# A nanobody against a DUF192 protein

The surface our nanobody covers is a short, largely hydrophobic helix and the loops around it, on a DUF192 domain-containing protein from Alphaproteobacteria.

The target: MIVSRDGARRHAFRVEMAVEPYQQMVGLMFRDHVAPDEGMLFDWGTPRESSMWMRNTLIPLDMLFIAADGRIHRIAERTVPHSLAPIPSGGPVRATLELAGGTAERLGIRVGDRVLHRIFGTAP

The starting nanobody: EVQLVESGGGLVQPGGSLRLSCAASGVTFSDNLMGWFRQAPGKGREFVATHDRRDGSYRTNYADSVKGRFTISRDNAGNSVYLQMNSLRAEDTAVYYCLFGEYSGGLPTRLSAYWGQGTQVTVSS

Predicted structure:
């Protein structure tokens, strides 16, 4: 769940977890659809600089780079399908959440919003 | 750039065996993951098996549907991966794709996969 800084907005997502290296390497490659309430949460284990890219990715994505406390550090919106350009986190992050492209704009999700999930200690 | 060449697919009867091969070229880092995914008609790509090599050791993973029937291995140089498929069933029919991913400095570099062109496996009586 993503909660705005003031707590007034809440958005629930059903996420696949990418924990194992092969899950993280494959991500959403070759998916032709991501539902508006679905996504993939990449669990990096410990905070680290990460880079994402759109190799073999057929649809635009929004990438939310999430700090250890669950705060969204950076958002890369509507990433370009098939692009090999690296998309860096811009600093150490605990996780990356990939959503359907345009979700952040549509729902008003912003940097500083908080992700509620057990990996951040922000939910049970 | 990493390039992958798959081979070994074909037509086989239920209960039969096949051995798939995937040769990687352009490999820069000795720490890397190789493996196999498959795609049946009308379905997404499904995980089959991986051979994850790091720090002179390795870990294998298998999908539950293939455990005990499929074995993943590598050659001595570690640039080719093999999938020994025994006790094949009709539901194993799919295009099998080789997967390659690299680690640099013990960390994933650009957490992205390279894929082969696929090799068809058909299990039919």
């Amino acid at each position: 769940m993503i909660v705005s800084r003031d707590g007034a907005r809440r958005h629930a997502f059903r996420v696949e977890m990418a924990v194992e290296p092969y899950q993280q390497m494959v991500g959403l490659m070759f998916r032709d659809h991501v539902a508006p309430d679905e996504g993939m949460l990449f669990d990096w284990g410990t905070p680290r600089e990460s880079s994402m890219w759109m190799r073999n990715t057929l649809i635009p994505l929004d990438m939310l780079f999430i700090a250890a406390d669950g705060r969204i550090h950076r958002i890369a919106e509507r990433t370009v399908p098939h692009s090999l350009a690296p998309i860096p986190s811009g600093g150490p992050v605990r996780a990356t959440l990939e959503l359907a492209g345009g979700t952040a704009e549509r729902l008003g999700i912003r940097v500083g919003d908080r992700v509620l999930h057990r990996i951040f200690g922000t939910a049970p | 750039e990493v390039q992958l060449v798959e081979s070994g697919g074909g037509l086989v009867q239920p209960g039969g065996s096949l051995r798939l091969s995937c040769a990687a070229s352009g490999v820069t880092f000795s720490d890397n993951l190789m493996g196999w995914f498959r795609q049946a008609p009308g379905k997404g790509r499904e995980f089959v098996a991986t051979h994850d090599r790091r720090d002179g050791s390795y870990r294998t993973n298998y999908a539950d549907s293939v455990k005990g029937r499929f074995t993943i291995s590598r050659d001595n140089a570690g640039n080719s991966v093999y999938l020994q498929m025994n006790s094949l069933r009709a539901e194993d029919t799919a295009v099998y794709y080789c997967l390659f991913g690299e680690y640099s400095g013990g960390l994933p570099t650009r957490l992205s996969a390279y894929w082969g062109q696929g090799t068809q496996v058909t299990v039919s009586s």

Numbering runs sequentially along each chain, with no antibody scheme. The target's helix presents P21, Y22, Q24, M25 and V26, and its loops add M29, F30, W44, W53 and R55, among others. Every structure and every effect on binding here is computed, a prediction model's judgment of the interface rather than a measurement. At each step, a script makes one or more swaps in the best nanobody so far, the current lead.

## The helix and its neighboring loops

We begin with R to Y at position 59, G to T at position 101 and P to S at position 108. In CDR2, R59 forms a salt bridge with target E20. In CDR3, G101 grazes target M25 and P108 has no steady partner. The variant ranks far worse, and the model cannot place it confidently. Losing the salt bridge or crowding the glycine's site could each be responsible.

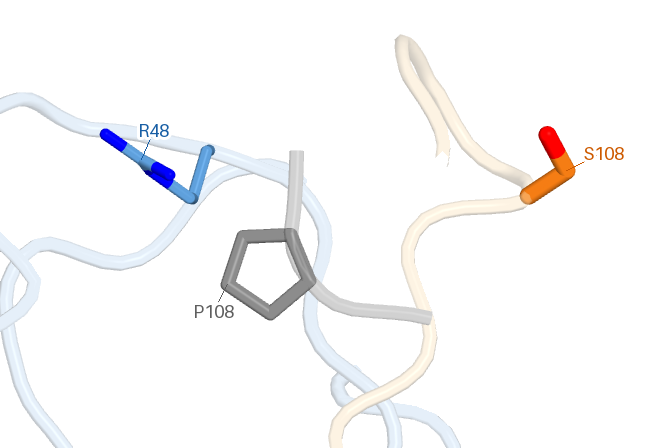
P to S at position 108, overlaid on the earlier pose near target R48, with the old side chain gray, the new one orange and the target blue. In every panel, a dashed line is a polar contact in that particular model; the text goes by what most predictions agree on, which may be fewer bonds.

Next comes L to S at position 111, where CDR3 rests against target W44. The swap is predicted to be harmless, but no gain, so the lead stays. Serine meets target W53, while binder L107 reaches target R48 and binder P108 reaches the helix. These contacts may offset losses at binder S112 and A113.

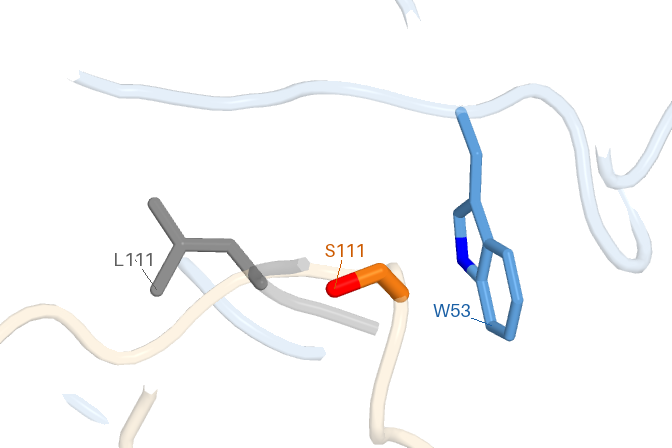
L to S at position 111 beside target W53, with the old binder overlaid on the new pose.

Now take T to I at position 50, a CDR2 residue lying against target Y22. The design ranks about the same and is not kept. Isoleucine touches the same ring, which apparently accepts either branched side chain.

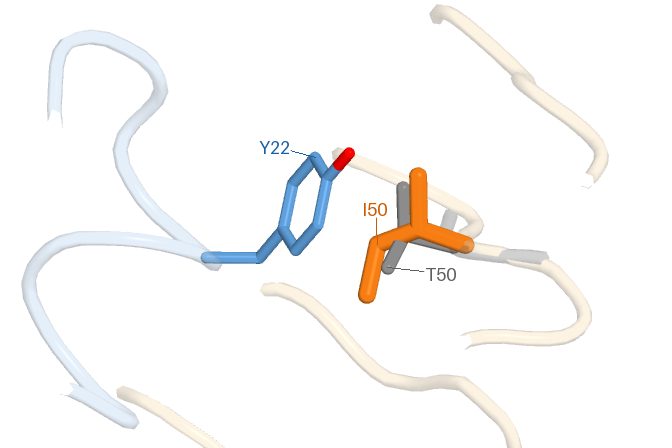
T to I at position 50, beside target Y22.

The following step pairs R to T at position 110 with Y to R at position 114. R110 only brushes target S51, and Y114 lies against target R55. The pair is superior by the score and becomes the current lead. T110 packs against target M25, and its backbone hydrogen-bonds to target W53. Binder L107 and P108 also gain contacts. R114 still meets target R55 despite their like charges, so a better-seated CDR3 is a plausible explanation, though neither swap is isolated.

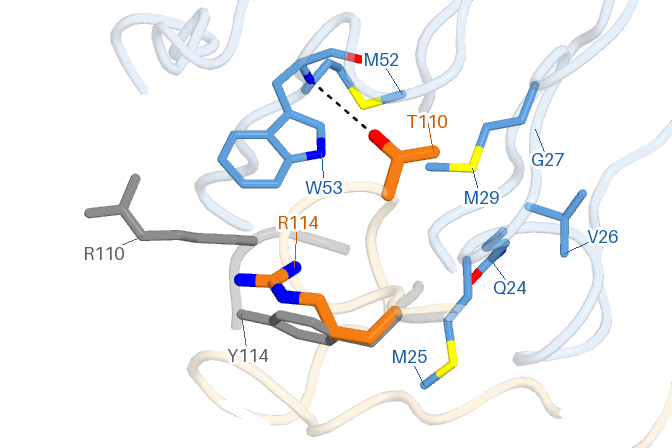
R to T at position 110 and Y to R at position 114, near target M25, M29 and W53, with the old binder overlaid on the new pose.

Then we have G to E at position 101 and P to V at position 108. The glycine skims target M25, and the proline now sits on target P21, Q24 and M25. Together they are predicted to be very damaging, leaving no reliable pose. Glycine and proline both shape loops in distinctive ways, so either replacement could distort CDR3.

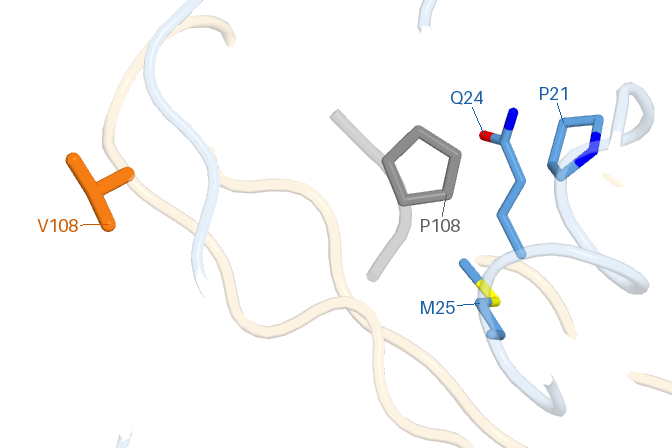
P to V at position 108, overlaid on the earlier pose beside target P21, Q24 and M25.

Consider a conservative set: T to I at position 50, Y to F at position 103 and L to I at position 107. The old residues touch target Y22, the P21 and M25 pair, and R48, respectively. This design ranks better, and all three swaps carry forward. Each position keeps its partners, while binder P108 leaves target M25 and binder T110 loses its bond to target W53. The contacts don't explain the gain.

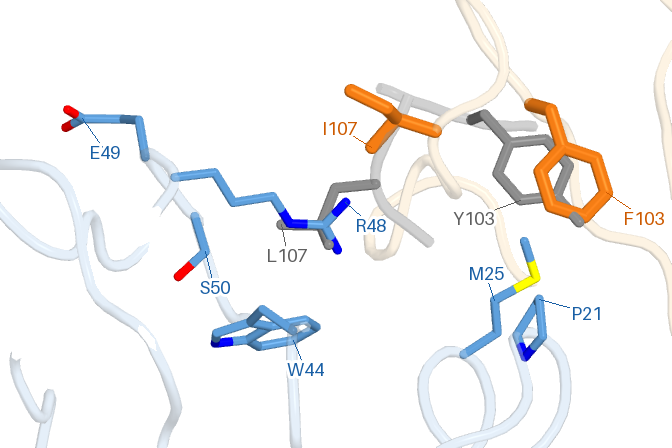
Y to F at position 103 and L to I at position 107, near target P21, M25 and R48.

## Around target M25, W44 and W53

Here the swaps are D to P at position 52 and S to G at position 112. D52, in CDR2, lightly touches target P21, and S112 does likewise with target M25 and W53. The result is far inferior by the score. Neither new residue holds a steady contact, and although binder T109 gains some, binder L33 and L99 lose target Y22 and V26. Altered backbone flexibility may loosen the hold on the helix.

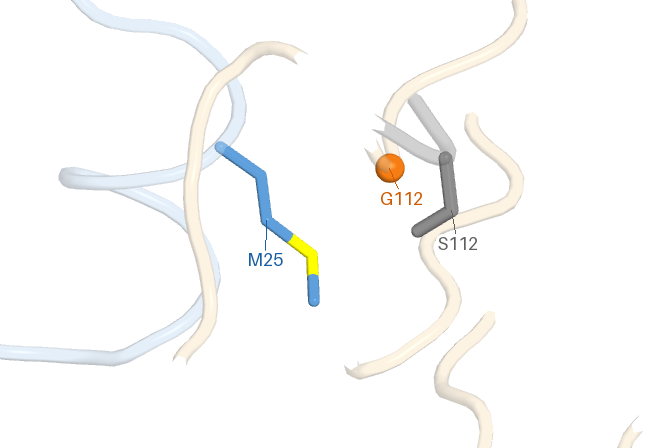
S to G at position 112, near target M25.

Two aromatics enter next, with P to F at position 108 and T to Y at position 110. P108 touches target P21. In the current lead, T110 leans on target W44 and hydrogen-bonds to the backbone of target S51. The design ranks far worse. Both rings find target M25, and Y110 also meets W44 and W53, but binder L111 loses target S51, M52 and P86. The added bulk probably displaces that leucine.

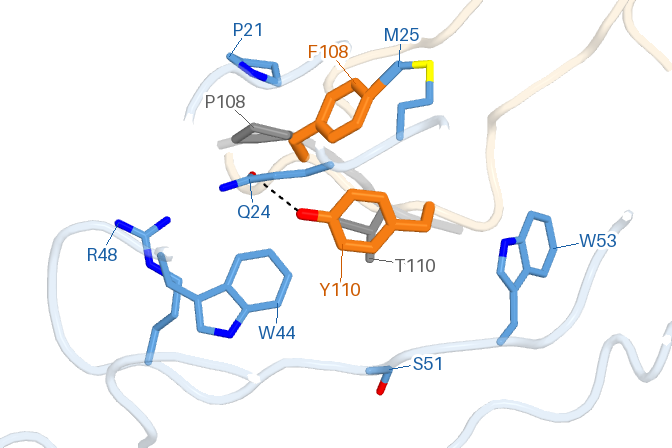
T to Y at position 110 and P to F at position 108, among target P21, M25, W44 and W53.

What about T to N at position 110 alone, replacing that same partner of target W44 and S51? It is predicted to be harmful. Asparagine shifts to target M25, M29, M52 and W53, hydrogen-bonding with the tryptophan. New bonds evidently need not help, and threonine's compact, branched shape may fit this site better.

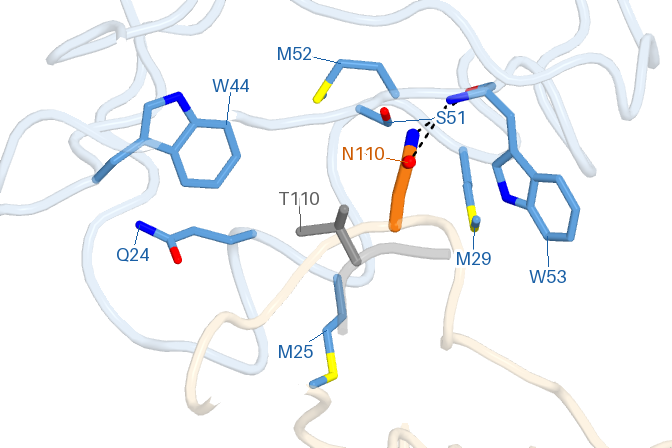
T to N at position 110, near target M25, W44, S51 and W53.

We move to G to A at position 101, at the edge of target M25, and I to D at position 107, against target R48. The variant ranks far worse, with no trustworthy pose. Aspartate might seem a natural partner for arginine, but it gives up nonpolar packing. Alternatively, position 101 may have no room even for a methyl group.

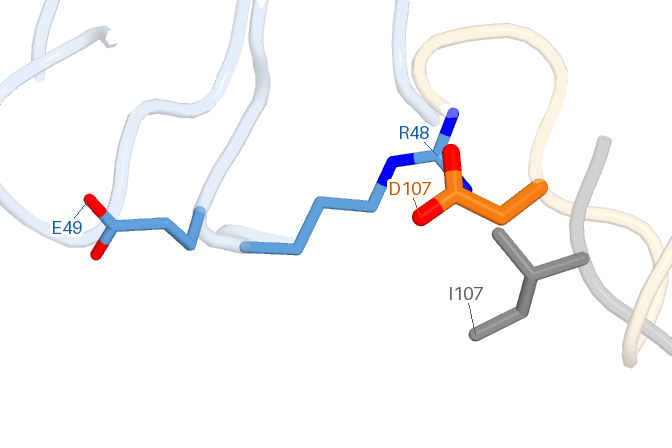
I to D at position 107, overlaid on the earlier pose near target R48 and E49.

## The helix face and the W53 loop

In CDR1 we try L to Y at position 33, where leucine nestles against target P21, Y22 and M25. This single swap is predicted to be severely damaging, and the model finds no convincing complex. The space against the helix probably fits leucine but not a long, rigid ring.

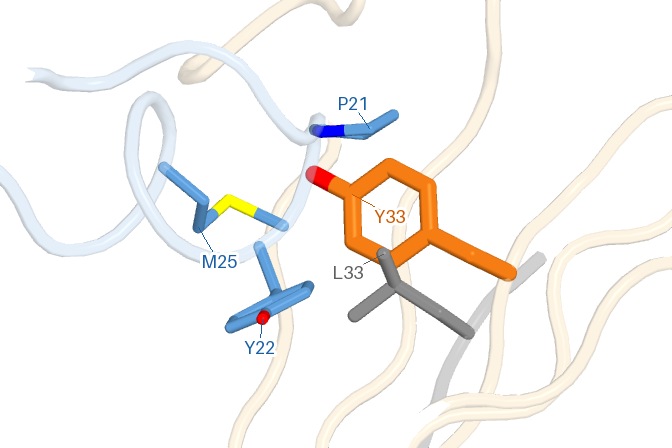
L to Y at position 33, beside target P21, Y22 and M25.

Back in CDR3 comes A to R at position 113, whose methyl group touches target M25. The design is far inferior by the score, and its placement is uncertain. A large, charged side chain likely cannot fit this close, nonpolar contact.

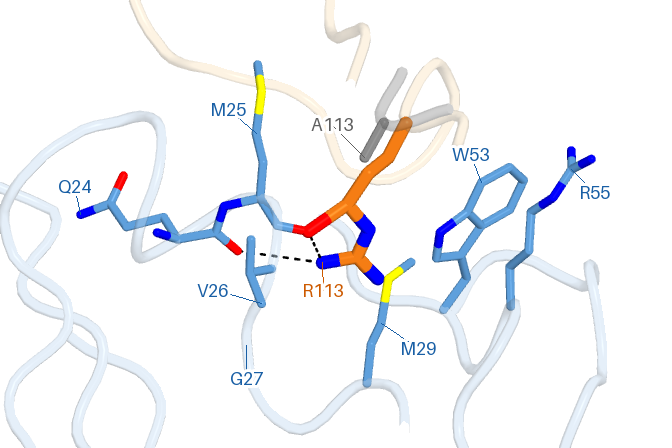
A to R at position 113, near target M25, M29, W53 and R55.

F to Y at position 103 restores the original residue, where phenylalanine contacts target P21 and M25. It is predicted to be tolerated, with little change, and the lead keeps phenylalanine. Tyrosine has the same partners, suggesting the hydroxyl matters little. With position 50 also neutral on its own, the earlier three-swap gain may come from I107 or from the combination.

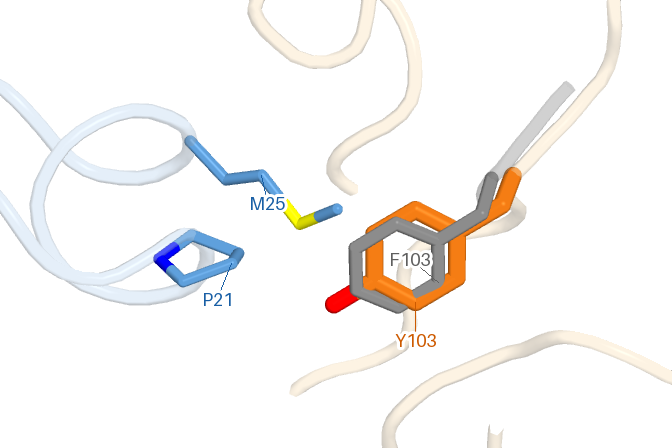
F to Y at position 103, beside target P21 and M25.

Next are D to W at position 52 and S to E at position 112, at the fringes of target P21 and of M25 and W53, respectively. The pair ranks far worse and yields no dependable pose. Either larger residue might crowd the interface or disturb its own loop.

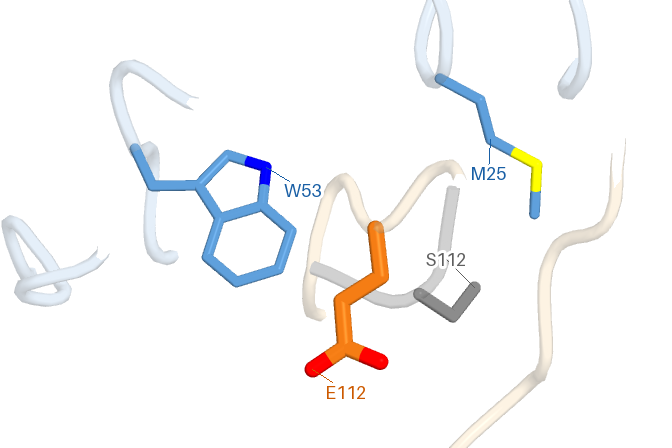
S to E at position 112, near target M25 and W53.

Now we test L to R at position 111, where leucine is by this point settled against target S51, M52, W53 and P86. The swap is predicted to be harmful. Arginine forms a salt bridge with target E98 and hydrogen bonds with target Q24, M25 and W53. However, binder T110 loses its bond to target S51, and binder R114 leaves target R55. The rearrangement seems to cost more than it returns. Serine was tolerated here in the starting design, where this residue sat differently, so context probably matters.

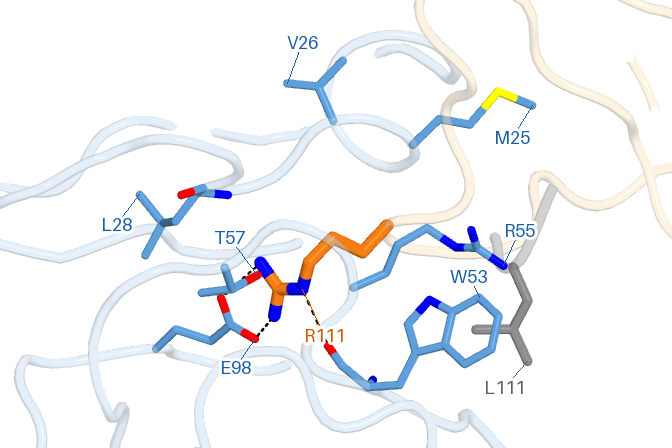
L to R at position 111, near target M25, W53 and E98, with the old binder overlaid on the new pose.

Another step combines R to M at position 54, A to Y at position 113 and R to W at position 114. R54, in CDR2, grazes target P21, while A113 and R114 contact target M25 and R55. The set is predicted to be highly damaging, with no credible pose. Bulk at position 113 is a suspect, given the arginine result there, but the other swaps may contribute.

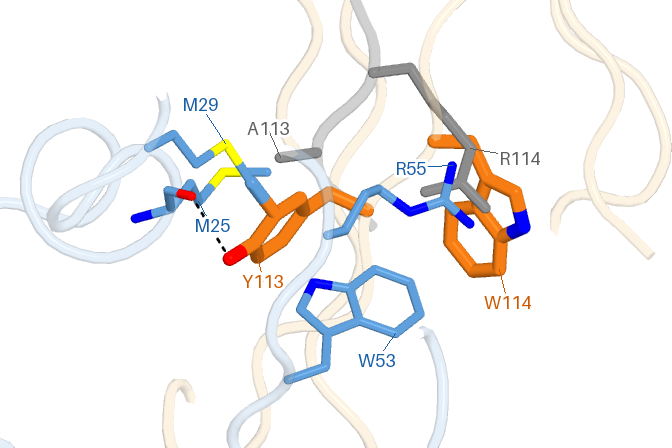
A to Y at position 113 and R to W at position 114, near target M25, M29, W53 and R55.

Take T to L at position 109, a CDR3 residue that scarcely reaches target M25. The swap is predicted to be advantageous and joins the lead. Leucine remains just as peripheral, while binder T110 gains target Q24 and binder F103 loses target M25. The effect may be indirect, through loop shape, but the contacts do not settle it.

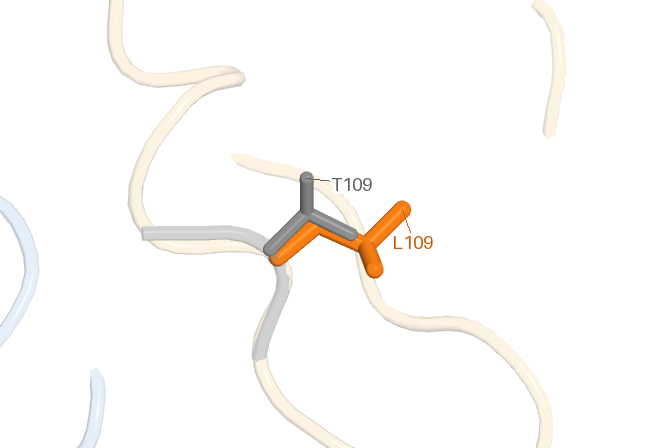
T to L at position 109, with no target residue close enough to be drawn.

## The whole interface

That design is the best overall. It carries I50, F103, I107, L109, T110 and R114, ranks far better than the start, and has a confidently predicted interface.

Its sequence: EVQLVESGGGLVQPGGSLRLSCAASGVTFSDNLMGWFRQAPGKGREFVAIHDRRDGSYRTNYADSVKGRFTISRDNAGNSVYLQMNSLRAEDTAVYYCLFGEFSGGIPLTLSARWGQGTQVTVSS

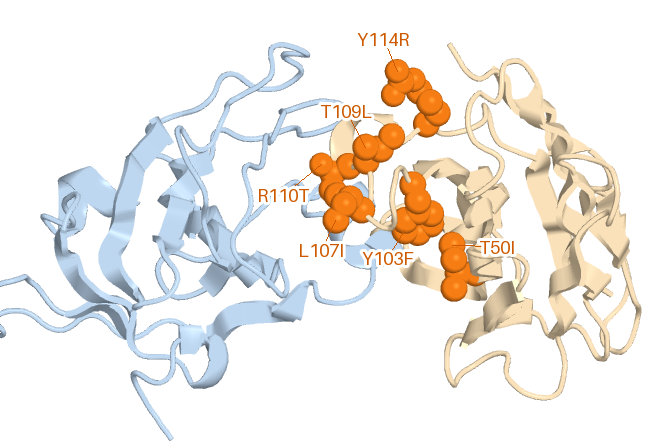
The final complex, with the target pale blue, the binder pale orange and the side chains that differ from the start as orange spheres.

So what does this target want? The predictions favor close, mostly nonpolar packing over its helix. Binder L33 covers target P21, Y22 and M25, with binder F37, F47 and I50 around Y22. Binder L99 meets target V26, and framework W115 meets V26, M29 and F30. Position 113 suits a small alanine against target M25, and position 103 takes either phenylalanine or tyrosine against target P21.

Along the target's loops, the favored CDR3 has isoleucine at 107 against R48, threonine at 110 bonding to the backbone of S51, and leucine at 111 against M52, W53 and P86. Leucine is also preferred to threonine at 109. At the rim, binder R59 and E1 form salt bridges with target E20 and R55, though neither is tested alone.

The predictions argue against tyrosine at binder position 33, arginine at 111 or 113, and asparagine at 110. They also suggest keeping G101, P108, D52 and S112, with less certainty because those change only alongside other swaps. Above all, they favor preserving the snug fit against the helix and the W53 loop over adding bulk or polar bonds that disturb it.